Q: The target is large ribosomal subunit protein uL29 from an Armatimonadota bacterium: MKRSEFKRQIQNSSTKEIEAALAEERKNLFGFRQQISMKQLDNLRAVRESRRRIAIMLTVLRQRKAEESKEQGKK

The starting design is a 78-residue minibinder: SEREAVELYNLYRDLRPVLEERYEELKAELARMEASGESSPEEVAETRSKVENSRDNLKNIPLLLAELEREIAAARAQ

Backbone model:
Amino acid sequence: MKRSEFKRQIQNSSTKEIEAALAEERKNLFGFRQQISMKQLDNLRAVRESRRRIAIMLTVLRQRKAEESKEQGKK
Amino acid sequence: SEREAVELYNLYRDLRPVLEERYEELKAELARMEASGESSPEEVAETRSKVENSRDNLKNIPLLLAELEREIAAARAQ
Repeated sequence: MKRSEFKRQIQNSSTKEIEAALAEERKNLFGFRQQISMKQLDNLRAVRESRRRIAIMLTVLRQRKAEESKEQGKK
Repeated sequence: SEREAVELYNLYRDLRPVLEERYEELKAELARMEASGESSPEEVAETRSKVENSRDNLKNIPLLLAELEREIAAARAQ
């Protein structure tokens, strides 16, 4: 999936769904890290893609928390 | 975190020479298979795929290191 398509999908997901996807992606990275620690060859392109997806998800979550705080402050 | 980024950087840095050696070994194996003619087309294709995967990993190592260097620098600036 292209990065722009993933970002759009995440922007359209609920906060709960994003947090679940983030947890799964962190689990995937942990697996890659264990493989690398054992000097096993793996798919380093997938490692980079996973790190990018995490960054996107974190950015959207931060934006939503900032927006929620701003809206609550108006009341 | 900075600590995690540094640990990953060292891990990938140390992996780089291992991947370089494996790439050279796979290229040599493929060249030997092609020269001998004793291997089946399927065996040659499989080894060629391993060479391509190894090359792709070597391409991604410096990119991963650069990304981690930026993360470390950003964490230290905070």

Where do they meet?

A: Two binder helices cover a target loop and its flanking helices. The first lies against target Arg33 and Ile36. The second meets the target backbone at Asp42 and Leu44, surrounds the Leu44 side chain, and runs past Arg45, Arg48 and Arg51. All structures and effects here come from comparing computed predictions, not from measurement. Each step changes the template, meaning the best design so far.

Q: Is changing binder asparagine 57 to aspartate bad news for predicted binding?

A: Yes, it's bad news, and the template stays. Asn57 hydrogen bonds to the backbone of target Asp42 and Leu44, whereas the variant cannot be placed reliably. Aspartate has a similar shape but lacks the amide's hydrogen-bond donor, and it probably brings an unwelcome negative charge near Asp42.

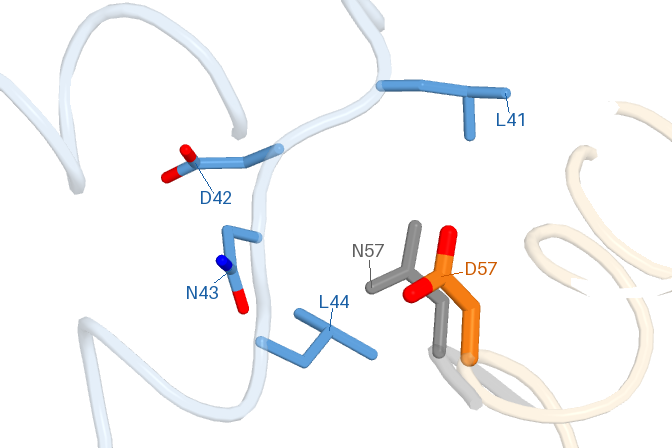
Binder asparagine 57 to aspartate, with the old side chain gray, the new one orange, and target Leu41, Asp42, Asn43 and Leu44 blue. Here and below, any dashes link polar atoms that lie close in one sampled model; only those that persist from model to model count as bonds in the text.

Q: Is leucine 15 to alanine expected to increase the binder's affinity?

A: No; little difference is expected, so leucine stays. Both side chains touch target Ile36, which suggests that leucine's extra bulk adds little here.

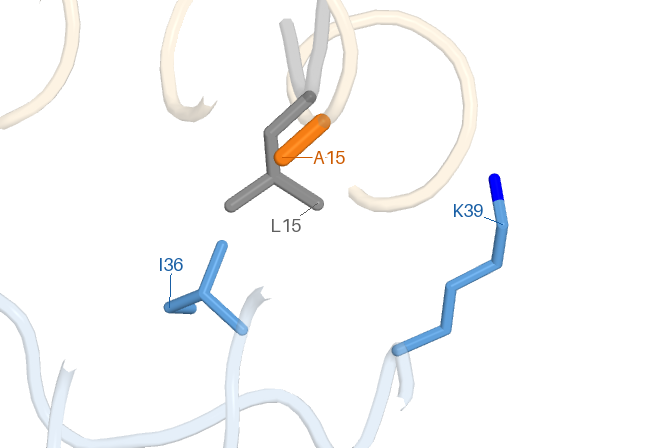
Leucine 15 to alanine, near target Ile36 and Lys39.

Q: With aspartate 14 to methionine and asparagine 57 to glutamine, is modelled binding stronger or weaker?

A: Weaker, and neither is kept. The variant has no dependable binding position. Binder Asp14 has no lasting target contact to lose, so suspicion falls on Gln57, whose extra carbon may push the amide out of register with the target backbone. The pairing leaves that unproven.

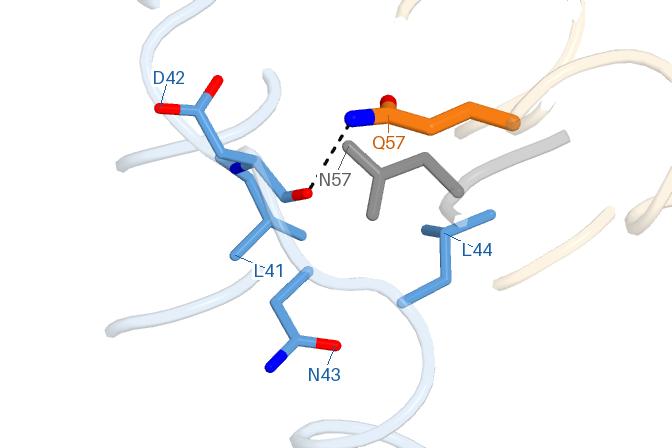
Asparagine 57 to glutamine, beside target Leu41 through Leu44.

Q: Are tyrosine 12 to asparagine, aspartate 14 to glutamate and glutamate 67 to aspartate bad news together?

A: Yes, predicted binding suffers, and all are dropped. In the template, Tyr12 rests on target Ile36 and Glu67 forms a salt bridge with target Arg48. Shorter side chains may fail to reach those partners, but the variant's placement is too uncertain to tell.

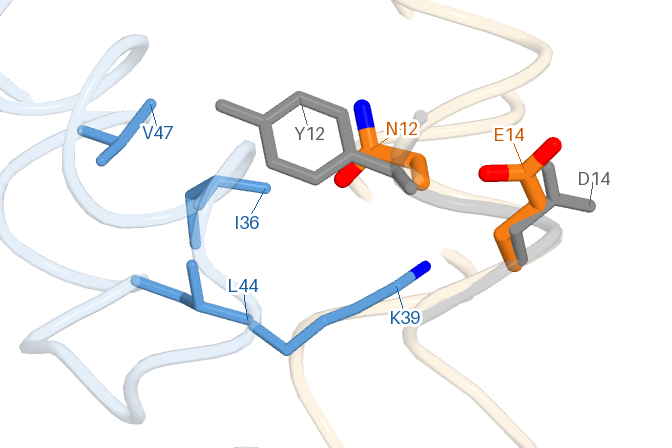
Tyrosine 12 to asparagine and aspartate 14 to glutamate, overlaid on the template's pose near target Ile36, Lys39, Leu44 and Val47.

Q: Should leucine 11 to tyrosine with arginine 22 to leucine increase affinity?

A: No; a decrease is expected, so the template stands. Binder Leu11 sits against target Arg33 and Ile36, while Arg22 makes no consistent contact. No trustworthy complex emerges for the variant, perhaps because tyrosine is too large for leucine's place.

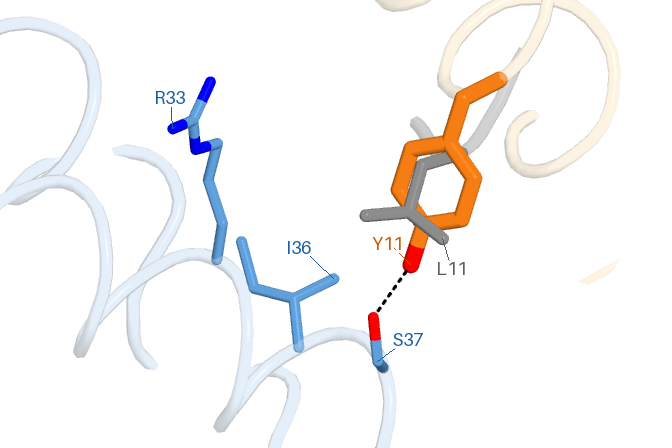
Leucine 11 to tyrosine, beside target Arg33, Ile36 and Ser37.

Q: Pick the word for aspartate 56 to glutamate with leucine 63 to aspartate: stronger or weaker?

A: Weaker in the prediction, and both are discarded. Binder Asp56 pairs with target Arg45, and Leu63 lies along target Arg48; the variant finds no convincing fit. An acid near arginine sounds attractive, but arginine also has a hydrocarbon stem that leucine may suit better. Lengthening residue 56 could also disturb its salt bridge.

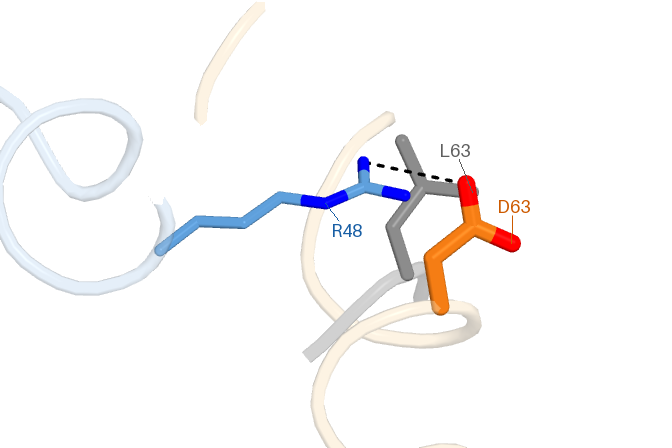
Leucine 63 to aspartate, next to target Arg48.

Q: Is leucine 19 to tyrosine with asparagine 60 to glutamine bad news?

A: No, it's good news for predicted binding, and this becomes the template. Binder Leu19 only grazes target Leu41 and Leu44, whereas Tyr19 settles against both. Gln60 retains the contact with target Leu44 and the hydrogen bond to Arg48, while its packing shifts from Arg48 to Arg45. Longer reach plausibly helps, though the credit cannot be divided.

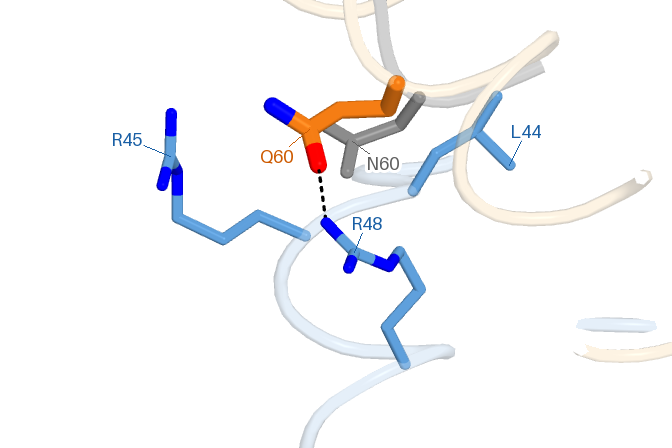
Asparagine 60 to glutamine, among target Leu44, Arg45 and Arg48.

Q: Are arginine 22 to aspartate, leucine 64 to aspartate and glutamate 67 to glutamine expected to raise affinity?

A: No; a decrease is expected, and none carries forward. In this template, Arg22 touches target Leu41, Leu64 lies against target Arg48, and Glu67 forms salt bridges with target Arg48 and Arg52. The variant's position is unresolved, but losing nonpolar packing and charge pairing together could explain the decline.

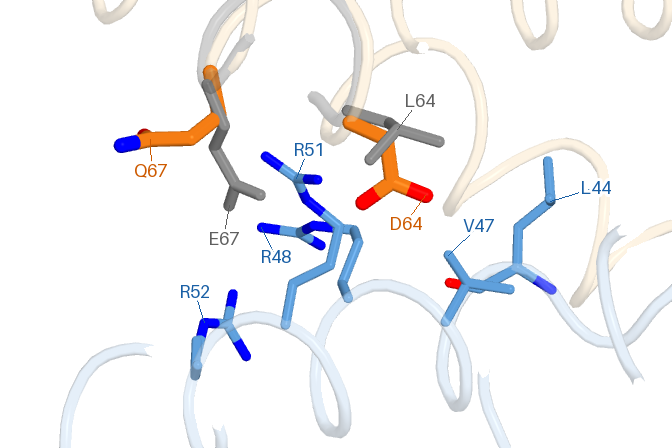
Leucine 64 to aspartate and glutamate 67 to glutamine, overlaid on the template's pose near target Leu44, Val47, Arg48, Arg51 and Arg52.

Q: Leucine 15 to tyrosine: stronger or weaker?

A: Neither; computed binding is about equal, and the template keeps leucine. The ring contacts target Ile36, just as leucine and alanine do, and finds no new partner.

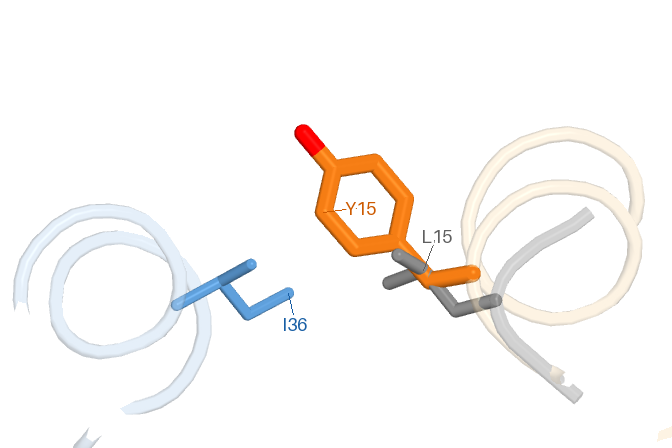
Leucine 15 to tyrosine, beside target Ile36.

Q: Is tyrosine 12 to leucine bad news for binding?

A: No, it's very good news: predicted binding improves greatly, giving a new template. Either residue touches target Ile36 and Leu44, and the gains appear elsewhere. Binder Leu11 now meets target Ser37, binder Val18 reaches target Lys39, and binder Asn53 hydrogen bonds to the backbone of target Asp42. The smaller side chain may let both helices seat more closely while preserving nonpolar contact.

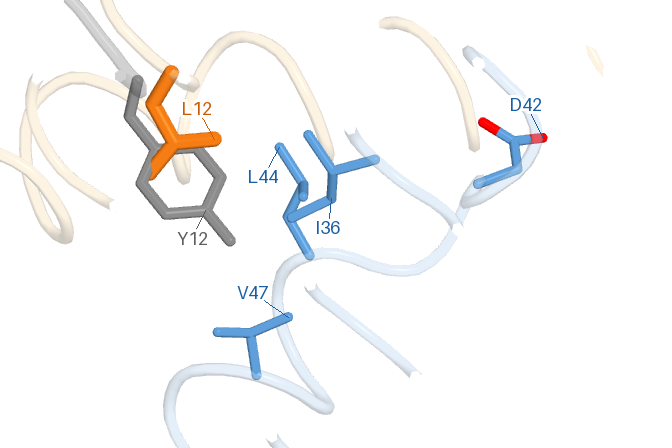
Tyrosine 12 to leucine, with target Ile36, Asp42, Leu44 and Val47.

Q: Should glutamate 7 to glutamine, leucine 15 to tyrosine and leucine 65 to phenylalanine increase affinity?

A: Yes, an increase is expected, and all three enter the template. Tyr15 keeps leucine's contacts with target Ile36 and Lys39, and adds both packing and a backbone hydrogen bond at Ser37. Gln7 gives up the salt bridge to target Arg33, and residue 65 has no stable target contact either way. Binder Leu12, Leu64 and Glu67 also lose touch with target Ile36, Val47 and Arg52, respectively.

Tyr15 is the likeliest contributor, yet it makes little difference alone on the earlier template. Any benefit may depend on Leu12 or the accompanying changes.

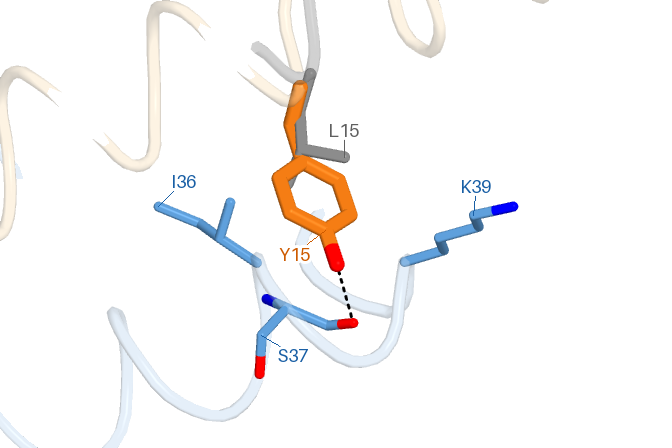
Leucine 15 to tyrosine, alongside target Ile36, Ser37 and Lys39.

Q: Which word fits leucine 11 to phenylalanine, stronger or weaker?

A: Weaker, as modelled, so leucine remains. Leu11 touches target Arg33, Ile36 and Ser37, but Phe11 keeps only Ile36. Binder Tyr15 also loses its hold on Ile36 and Ser37, hydrogen bond included. The ring seems to disrupt its neighbor's fit, and a new salt bridge from binder Glu4 to target Arg33 does not make up for it.

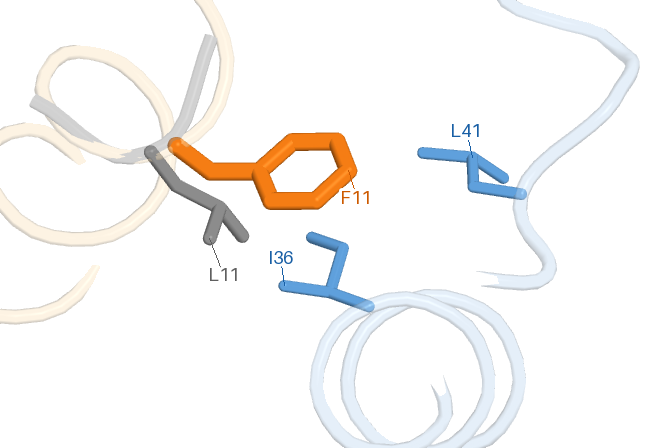
Leucine 11 to phenylalanine near target Ile36 and Leu41, with the old binder overlaid on the new pose.

Q: Is leucine 11 to asparagine bad news?

A: Yes, predicted binding falls, and the change is dropped. Asn11 hydrogen bonds to target Ser37 and the backbone of Arg33, but leucine's packing is gone. Polar groups must give up water to form such bonds, so they probably repay less than the nonpolar contact they replace.

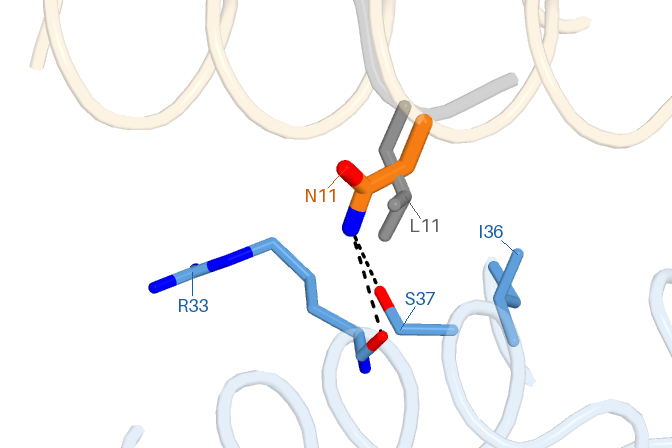
Leucine 11 to asparagine, with target Arg33, Ile36 and Ser37.

Q: Is higher affinity expected from glutamine 7 to arginine, asparagine 57 to leucine and glutamine 60 to aspartate?

A: No; a large decrease is expected, and the template holds. The binder adopts a different pose. Residues 57 and 60 leave the region around target Leu44: Leu57 lies against target Phe30, Arg33 and Gln34, and Asp60 pairs with Arg33. Binder Arg7 finds no regular partner. Losing the amides that bond to the target backbone and Arg48 probably removes what aligns the second helix.

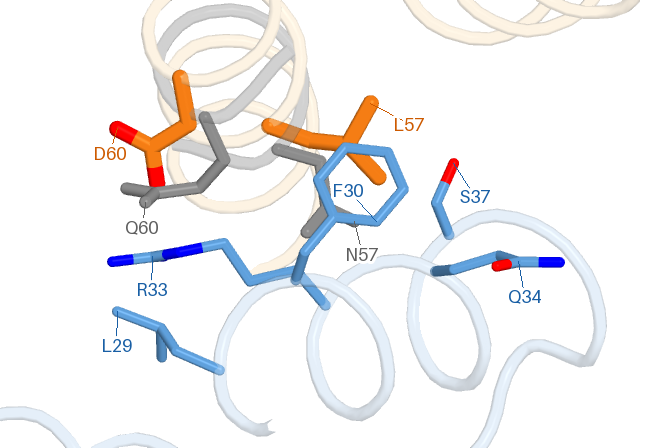
Asparagine 57 to leucine and glutamine 60 to aspartate near target Phe30, Arg33 and Gln34, with the old binder overlaid on the new pose.

Q: Glutamine 60 to phenylalanine: stronger or weaker?

A: Much weaker by prediction, so glutamine stays. Phe60 touches the same target residues, Leu44, Arg45 and Arg48, but cannot make the hydrogen bond to Arg48. That suggests the polar tip matters, although the ring's bulk may also cost something.

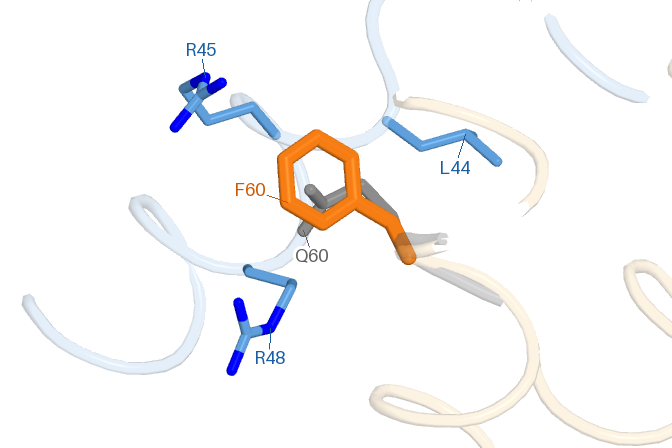
Glutamine 60 to phenylalanine, among target Leu44, Arg45 and Arg48.

Q: Is isoleucine 61 to valine bad news?

A: Yes, it's bad news for computed binding, and isoleucine is retained. Valine is one carbon smaller and only brushes target Leu44, where isoleucine packs against it. Binder Leu64 gains contact with target Val47, apparently too little to compensate.

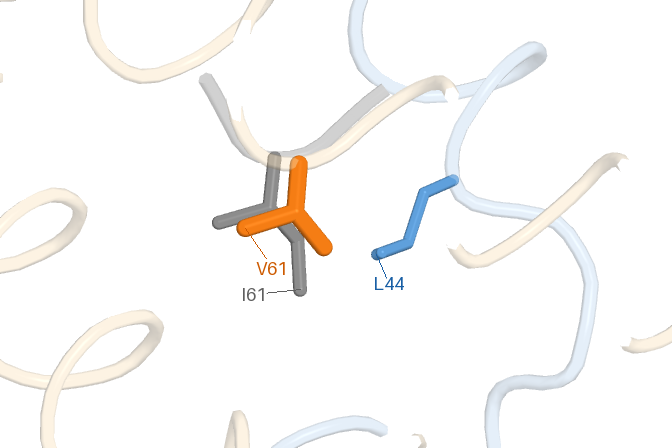
Isoleucine 61 to valine, next to target Leu44.

Q: Should leucine 11 to glutamine, tyrosine 15 to tryptophan and glutamate 67 to glutamine increase affinity?

A: No; a large decrease is expected, and none is kept. Gln11 hardly reaches target Arg33 and Ser37 and loses Ile36. Trp15 preserves tyrosine's packing but not its bond to the target Ser37 backbone. Gln67 trades the salt bridge with target Arg48 for packing and a backbone hydrogen bond. Binder Asn57 now touches target Asp42 without bonding to its backbone. Together these losses seem to outweigh new contacts from binder Leu8 and Leu64 to target Arg51 and Val47.

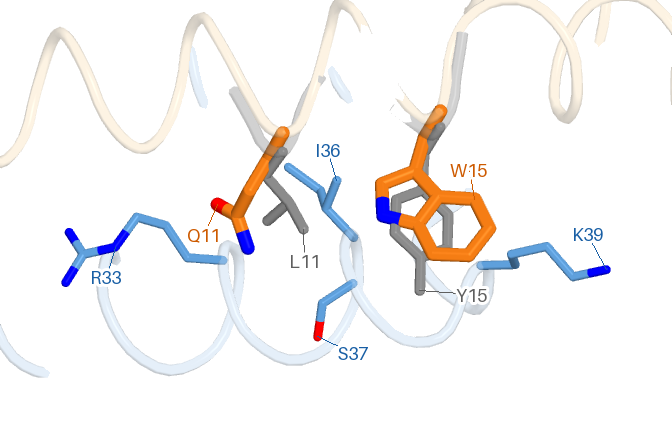
Tyrosine 15 to tryptophan and leucine 11 to glutamine, near target Arg33, Ile36, Ser37 and Lys39.

Q: Which design comes out best overall?

A: The template carrying Gln7, Leu12, Tyr15, Tyr19, Gln60 and Phe65. Its interface is modelled with confidence, and it is predicted to bind far better than the start: SEREAVQLYNLLRDYRPVYEERYEELKAELARMEASGESSPEEVAETRSKVENSRDNLKQIPLLFAELEREIAAARAQ

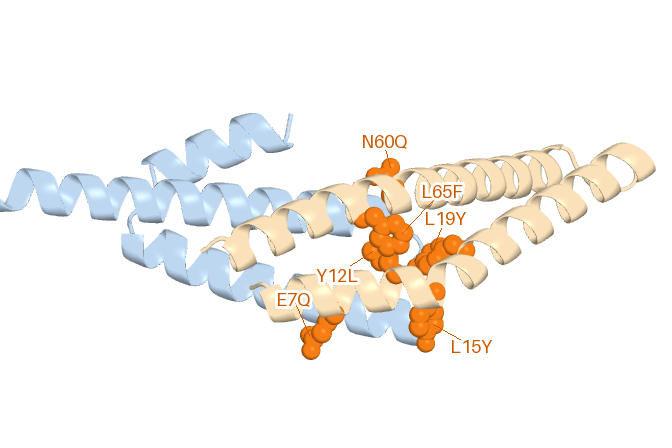
The whole final complex, with the target pale blue, the binder pale orange, and side chains that differ from the start as orange spheres.

Q: What does this target want from a binder?

A: The predictions favor closely sized nonpolar side chains around target Ile36 and Leu44: leucine at binder positions 11 and 12, and isoleucine at 61. They also favor two amides, Asn57 for the target backbone at Asp42 and Leu44, and Gln60 for target Arg48. Binder Tyr15 and Tyr19 combine packing with backbone hydrogen bonds to target Ser37 and Leu41, though each enters alongside other changes. Along the target's arginines, the favored design keeps acids at 56, 67 and 71 for salt bridges, and leucines at 8, 63, 64 and 68 for packing.

The predictions argue against aromatic or polar residues at binder position 11, replacing Asn57, phenylalanine at 60 and trimming Ile61. Acids at 63 or 64 and replacements for Glu67 also look unfavorable, though that evidence comes only from combined changes.